The target is a DUF4873 domain-containing protein from Streptomyces.

Target sequence: MTSRYEGDAVLMAGRLQIPVEAHLVTVDPDGWRGSLRGVPTSRVFDLHDSDVLRLSMPDGQVRQVHMEQASHAHESEFTVVPVSGDGPPPFS

Starting nanobody, numbered sequentially along the chain: EVQLVESGGGLVQPGRSLTLSCAASGFTLSNSLAGWYRQAPGKQRELVAAISGGYTYYADSVKGRFTISRDNAKNSIYLQMNSLRPEDTALYYCAALDLYTNILYWGQGTQVTVSS

Here is the predicted structure of the unmutated complex.
Amino acid sequence: MTSRYEGDAVLMAGRLQIPVEAHLVTVDPDGWRGSLRGVPTSRVFDLHDSDVLRLSMPDGQVRQVHMEQASHAHESEFTVVPVSGDGPPPFS
Amino acid sequence: EVQLVESGGGLVQPGRSLTLSCAASGFTLSNSLAGWYRQAPGKQRELVAAISGGYTYYADSVKGRFTISRDNAKNSIYLQMNSLRPEDTALYYCAALDLYTNILYWGQGTQVTVSS
């Protein structure tokens, strides 16, 4: 049973598809959370303006994700986006 | 009540300059990722410039001509637009993401028209 994932994924916001490096862990009693790295800072407004965000995994699994209410590192061209999901993780 | 209010738009000739202002009330821009979008008729909305801390972003189409700045005392951001071209004609929107609450705010927009 895999309790974490580190690897490629695609963050989807409507028509917008952003390649990311996902760092995810399972959370007790259920759910999962982590961070998405490599998000262009120029796309952050579009992510927050979207009604639904999804994370697509290399094996074809797709899950809805939520951005966490936390500070982002916005001082560079790329930002780290904290995320969470309910229910089964998109890995293992 | 949270508001973003843009001003400074208008009709100008090519090659001239304009300064857009965006004043925030109800939250603090110094703790925000803030920026300017524009949308021309029939086109998709485009991020023109953004500012967060000491870093700035500019779209390739405006680099060297536009400058974003922030005045924390006035809780405002500005877009200095130099060497304006007809293709800069658009409705310009201020946007701000409050980094403490993750709430995204939008202004109503100010029209910039560049024509002979």
């Amino acid at each position: 049973m895999t309790s974490r994932y580190e690897g490629d994924a695609v963050l989807m916001a409507g028509r917008l598809q952003i390649p990311v490096e996902a760092h995810l862990v399972t959370v007790d009693p259920d759910g999962w959370r982590g961070s998405l790295r490599g998000v262009p800072t120029s796309r952050v407004f579009d992510l927050h303006d979207s009604d639904v965000l999804r994370l697509s995994m290399p094996d074809g699994q797709v899950r809805q994700v939520h951005m966490e209410q936390a500070s982002h590192a916005h001082e560079s061209e790329f930002t780290v986006v904290p995320v969470s999901g309910d229910g089964p993780p998109p890995f293992s | 009540e949270v508001q973003l209010v843009e001003s400074g738009g208008g009709l100008v000739q090519p090659g001239r300059s304009l300064t857009l202002s965006c004043a925030a009330s109800g939250f603090t821009l110094s703790n925000s990722l803030a920026g300017w979008y524009r949308q021309a008729p029939g086109k998709q909305r485009e991020l023109v410039a953004a500012i967060s801390g000491g870093y700035t972003y500019y779209a390739d189409s405006v680099k060297g001509r536009f400058t974003i700045s922030r005045d924390n005392a006035k809780n405002s951001i500005y877009l200095q637009m130099n060497s304006l071209r007809p293709e800069d004609t658009a409705l310009y929107y201020c946007a701000a993401l409050d980094l403490y609450t993750n709430i995204l705010y939008w202004g109503q927009g100010t029209q910039v028209t560049v024509s002979s």

All structures and binding outcomes here are computer predictions, not measurements.

## Mutant 1: L104V

Does L104V change the binder's hold on the target?

Prediction: Yes, it loosens. In the binder's CDR3 loop, Leu104 rests against the target's Phe45, His48 and Asp49. The shorter valine misses Asp49, and binder Leu47 also loses touch with Phe45, suggesting that leucine's reach matters. The starting design remains the current lead.

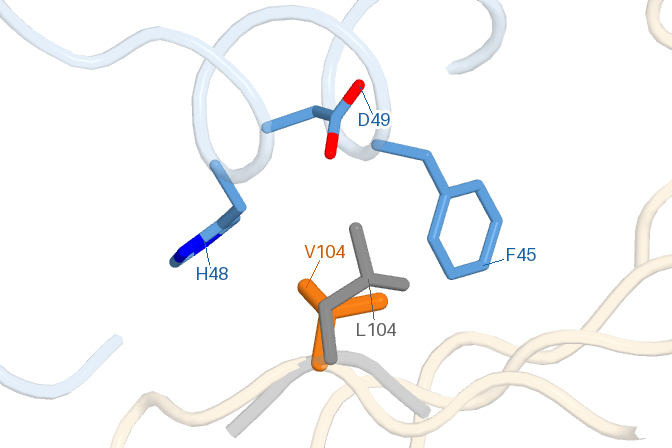
L104V beside target Phe45, His48 and Asp49, with the old side chain gray, the new one orange and target residues blue. Each close-up shows one of several predicted models, with close polar atoms joined by dashes; the description keeps to bonds found in a majority of the models.

## Mutant 2: Y55R

Y55R would impair recognition of the target. True?

Prediction: True, and severely. Tyr55 in CDR2 lies against the target's Glu75 and Ser76. Arginine might seem a natural partner for glutamate, but no reliable binding arrangement emerges. Perhaps a flexible, charged chain cannot replace a flat ring.

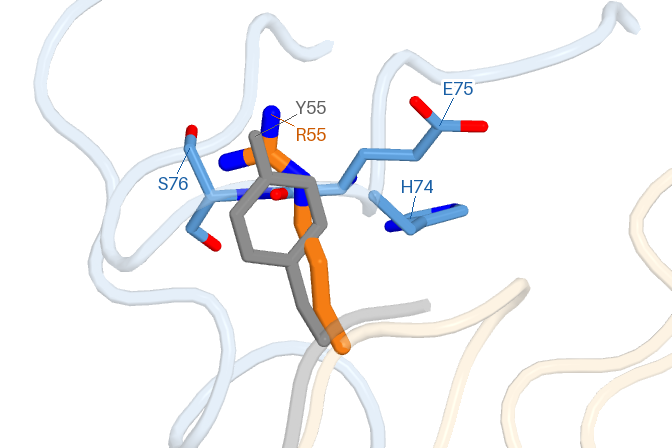
Y55R laid onto the earlier design's pose, near target His74, Glu75 and Ser76.

## Mutant 3: Y55W

How does Y55W affect the thermodynamic favorability of binding?

Prediction: It goes up. Tryptophan keeps tyrosine's contacts with target Glu75 and Ser76, adds Thr41 and Glu77, and hydrogen-bonds to Ser76's backbone. These gains apparently outweigh a lost hydrogen bond between binder Ser52 and the backbone of target His74. This mutant becomes the current lead.

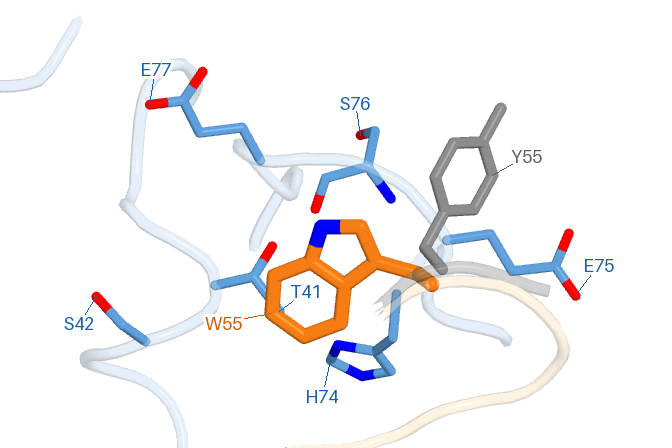
Y55W among target Thr41, Ser42, His74, Glu75, Ser76 and Glu77.

## Mutant 4: Y100L

If we swap in Y100L, does the binder hold on any differently?

Prediction: Not really. Tyr100 in CDR3 hydrogen-bonds through its backbone to target Gln69, while leucine makes no lasting contact. Neither that bond nor the ring seems to contribute much. The current lead keeps Tyr100.

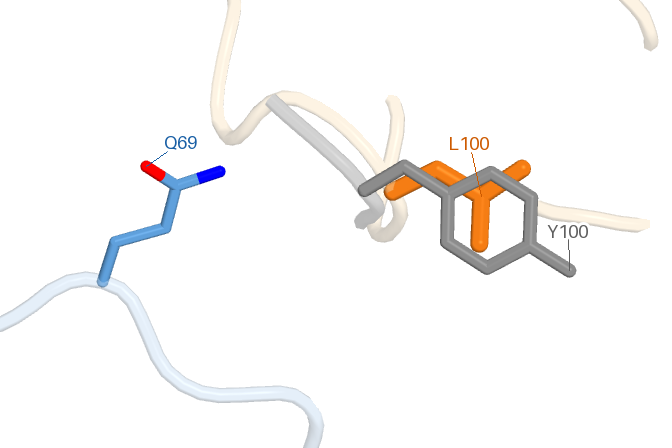
Y100L near target Gln69.

## Mutant 5: L99Y

L99Y would impair recognition. True?

Prediction: Not true; recognition improves. Leu99 in CDR3 touches target His74. Tyrosine covers Ala73 as well and hydrogen-bonds to His74's backbone, and binder Ser52 regains its own bond there. A ring tipped with a hydroxyl may help anchor this target loop. L99Y joins Y55W in the current lead.

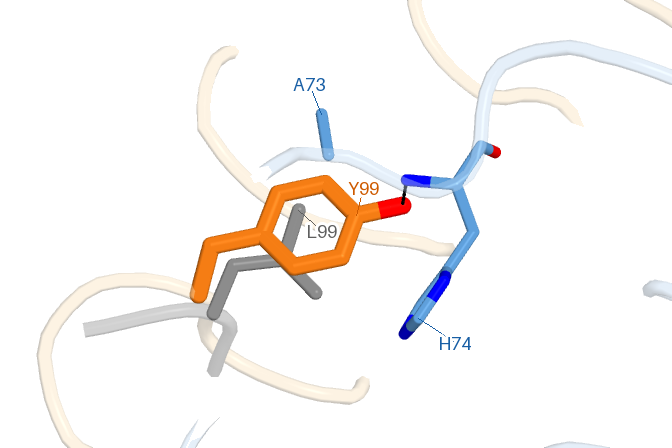
L99Y beside target Ala73 and His74.

## Mutant 6: L33W

What does L33W do to the favorability of binding?

Prediction: It falls sharply. Leu33 in CDR1 nestles against target Thr41, Val44 and Phe45. Tryptophan retains only Phe45 and the binder shifts, probably to accommodate the bulk. Binder Leu47 and Trp106 lose their contacts with target Phe45 and Asp49, respectively, and binder Tyr99 loses its hydrogen bond.

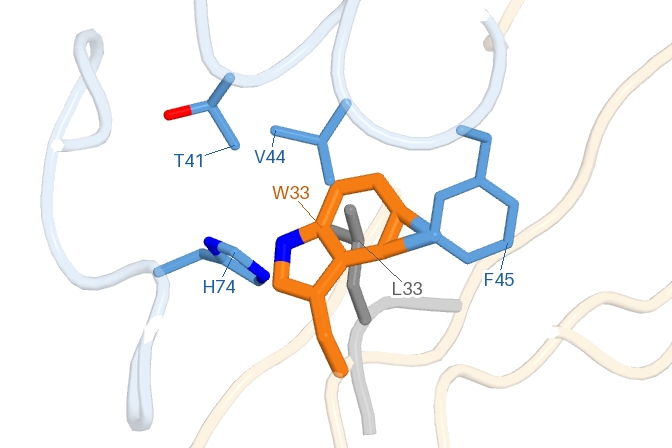
L33W with target Thr41, Val44, Phe45 and His74.

## Mutant 7: L97M

Does L97M alter the binder's grip?

Prediction: Yes, it becomes much weaker. Leu97 in CDR3 sits against target Phe45 and His48, and so does methionine. The contacts do not explain the drop, though leucine's branched, less flexible shape may fit better.

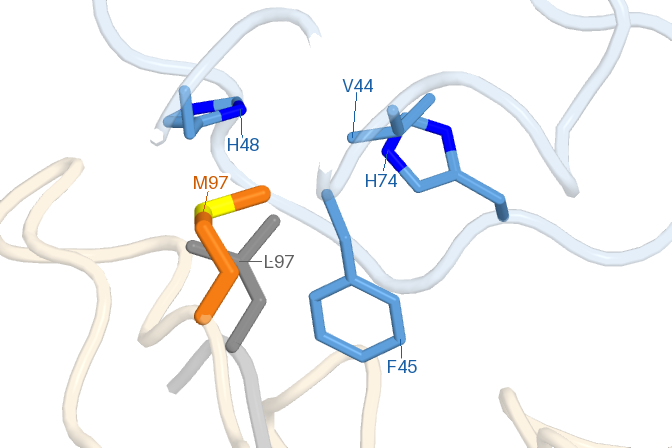
L97M with target Val44, Phe45, His48 and His74.

## Mutant 8: S52D

S52D would impair recognition. True?

Prediction: True, by a wide margin. Ser52 in CDR2 hydrogen-bonds to the backbone of target His74, whereas aspartate only grazes His74 and Glu75. Binder Tyr99 also loses its hydrogen bond and trades target Ala73 for His72. Charged aspartate cannot donate a bond as serine's hydroxyl can, and Glu75 may repel it.

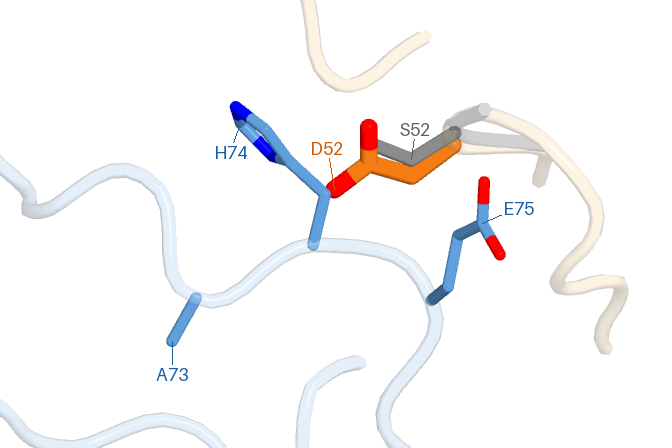
S52D near target Ala73, His74 and Glu75.

## Mutant 9: Y99F

How does the favorability of binding respond to Y99F?

Prediction: It drops steeply. Phenylalanine is tyrosine without the hydroxyl. Its ring still meets target Ala73 and His74, and even adds His72, but the hydrogen bond to His74's backbone disappears. That points to the hydroxyl as a major part of Tyr99's value.

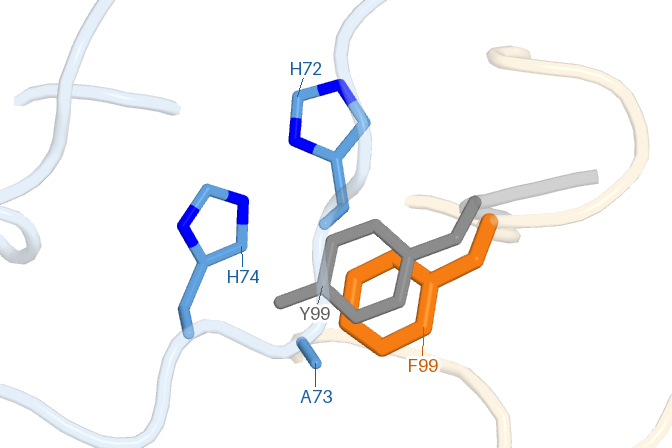
Y99F beside target His72, Ala73 and His74.

## Mutant 10: A95Y

With A95Y swapped in, does the binder hold on differently?

Prediction: Yes, far less well. Ala95, at the base of CDR3, touches target Phe45. With tyrosine there, no convincing complex forms, plausibly because the large ring takes space that Phe45 needs.

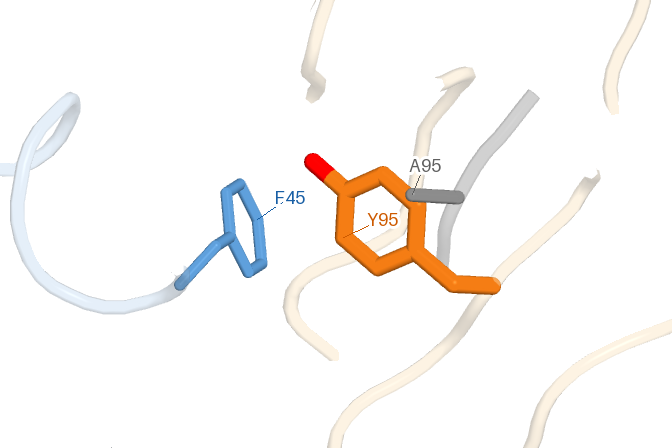
A95Y beside target Phe45.

## Mutant 11: W55Y

W55Y, restoring the original residue, would impair recognition. True?

Prediction: True, and markedly. Tyrosine now touches the same target residues as tryptophan: Thr41, Glu75, Ser76 and Glu77. However, binder Tyr99 loses its bond to the backbone of target His74. The larger ring may help position the loop for that bond, so the two binder sites could work together.

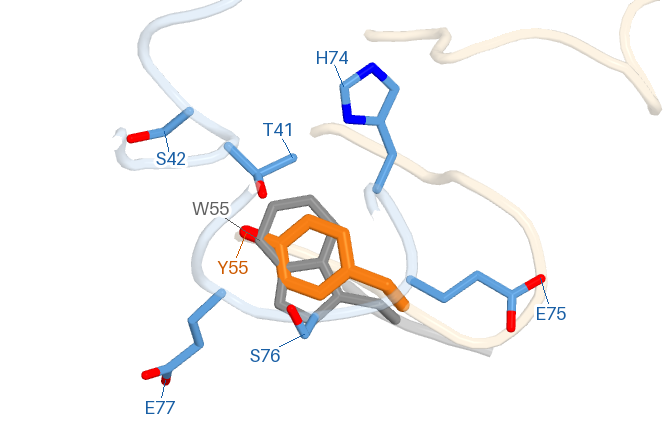
W55Y among target Thr41, Ser42, His74, Glu75, Ser76 and Glu77.

## Mutant 12: W55R

How does W55R affect the favorability of binding?

Prediction: It goes down a long way. Tryptophan spans target Thr41 and the stretch from Glu75 to Glu77, while the arginine mutant cannot be placed with confidence. As with Y55R, opposite charge seems a poor substitute for aromatic packing.

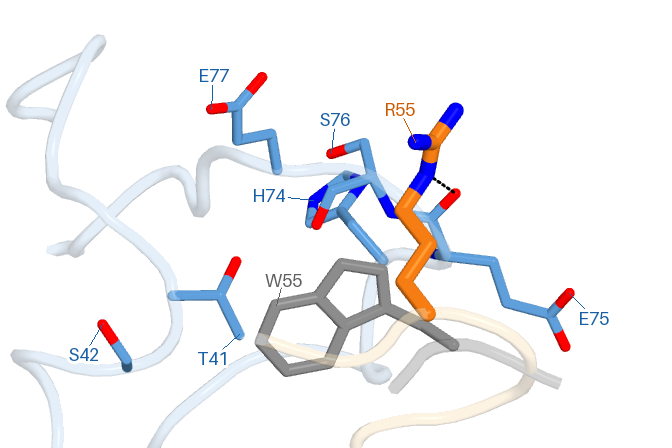
W55R with target Thr41, Ser42, His74, Glu75, Ser76 and Glu77.

## Mutant 13: L104E

Does L104E change how well the binder holds on?

Prediction: Yes, its hold weakens greatly. Glutamate keeps leucine's contacts with target Phe45 and His48 and adds a hydrogen bond to His48, but brings a negative charge close to Asp49. Binder Leu47 and Trp106 also lose contact with Phe45 and Asp49, respectively. Repulsion and lost packing probably outweigh the added bonding.

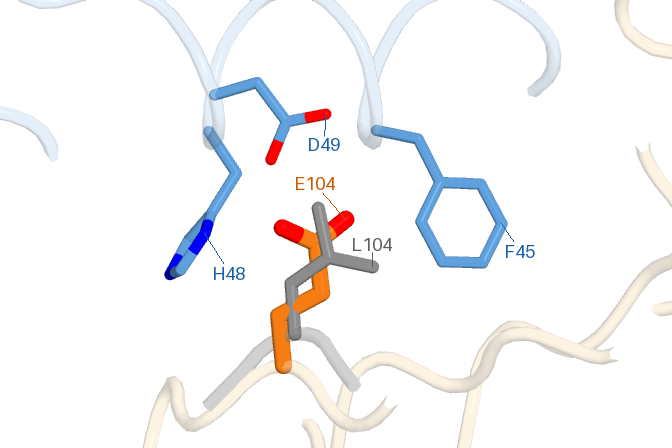
L104E beside target Phe45, His48 and Asp49.

## Mutant 14: W55N

W55N would impair recognition. True?

Prediction: True, substantially. Tryptophan's broad packing gives way to a hydrogen bond with the backbone of target Glu75, and the backbone of binder Gly54 bonds to Glu75 too. Meanwhile, binder Tyr99 loses its bond and Trp106 leaves target Asp49. The new polar links apparently cannot make up for the ring.

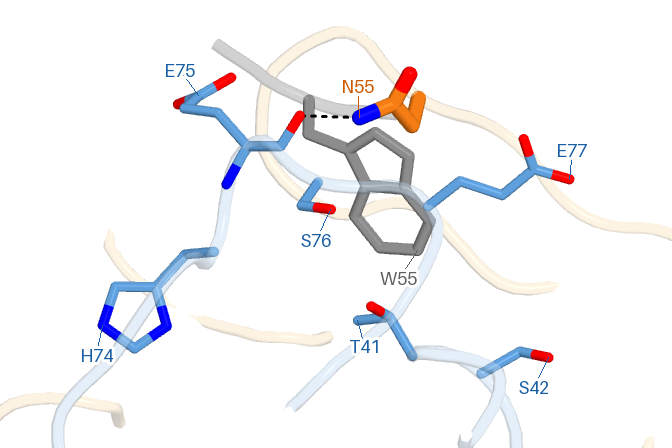
W55N among target Thr41, Ser42, His74, Glu75, Ser76 and Glu77.

## Mutant 15: Y99E

What happens to the favorability of binding with Y99E?

Prediction: It declines sharply. Tyrosine's packing against target Ala73 and His74 vanishes along with its hydrogen bond, and glutamate merely brushes Ala70 and His72. Binder Leu33 also loses target Thr41. The likely trouble is that glutamate offers neither a ring nor a side-chain donor.

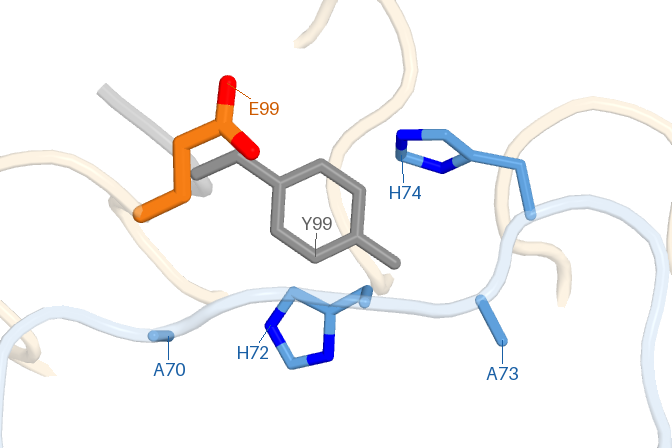
Y99E near target Ala70, His72, Ala73 and His74.

## Mutant 16: G35Y

If we introduce G35Y, does the binder's grip change?

Prediction: Yes, it is far poorer. Gly35 in CDR1 only skims target Phe45, so a larger residue might seem to offer more contact. Yet the tyrosine mutant finds no dependable fit, suggesting that glycine helps by leaving room.

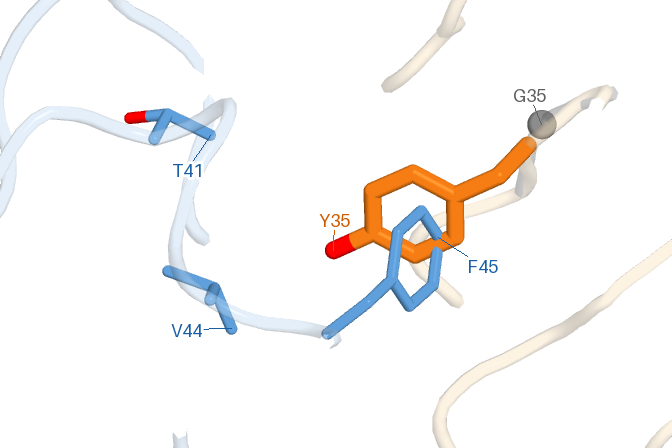
G35Y laid onto the earlier design's pose, near target Thr41, Val44 and Phe45.

## Mutant 17: L33D

L33D would impair recognition. True?

Prediction: True, and severely. Leucine presents a nonpolar surface to target Thr41, Val44 and Phe45, whereas aspartate yields no trustworthy complex. Burying a charge against this largely hydrophobic patch is probably too costly.

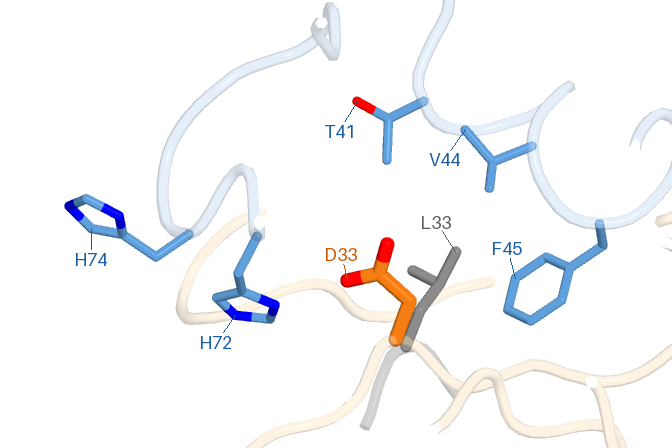
L33D with target Thr41, Val44, Phe45, His72 and His74.

## What this target wants

The best design carries Y55W and L99Y. It has a confidently modelled interface and is predicted to bind far better than the starting nanobody.

Final sequence: EVQLVESGGGLVQPGRSLTLSCAASGFTLSNSLAGWYRQAPGKQRELVAAISGGWTYYADSVKGRFTISRDNAKNSIYLQMNSLRPEDTALYYCAALDYYTNILYWGQGTQVTVSS

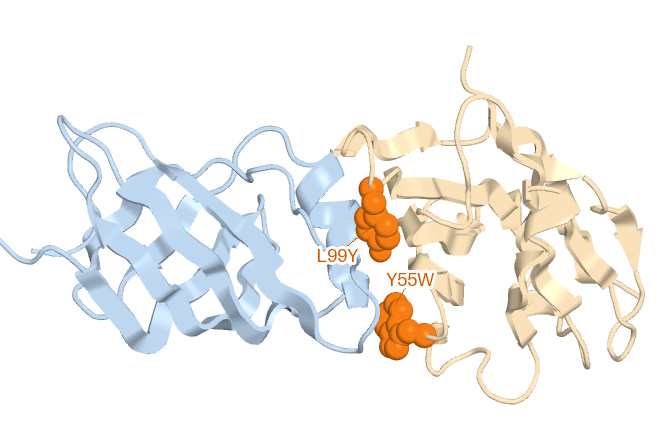
The final complex, with the target pale blue, the binder pale orange and the Y55W and L99Y side chains as orange spheres.

Around the target's helical Phe45, the predictions favor a snug, mostly nonpolar surface. That means keeping binder Leu33, Leu97 and Leu104, with small Gly35 and Ala95 apparently leaving space. The binder's Tyr37 and Leu47 also touch Phe45, and its Arg45 forms a salt bridge with target Asp49, though these framework positions are untested.

Along the target's loop from Ala73 to Glu77, the predictions favor aromatic packing and hydrogen bonds to the backbone. Binder Trp55 supplies a broad ring system, while the hydroxyl-bearing Tyr99 and Ser52 both bond to target His74.

The predictions argue against large rings at binder positions 33, 35 and 95, negative charge at 33, 52, 99 and 104, and arginine or asparagine at 55. Even conservative swaps deserve caution: L104V weakens predicted binding, and L97M, Y99F and W55Y weaken it greatly.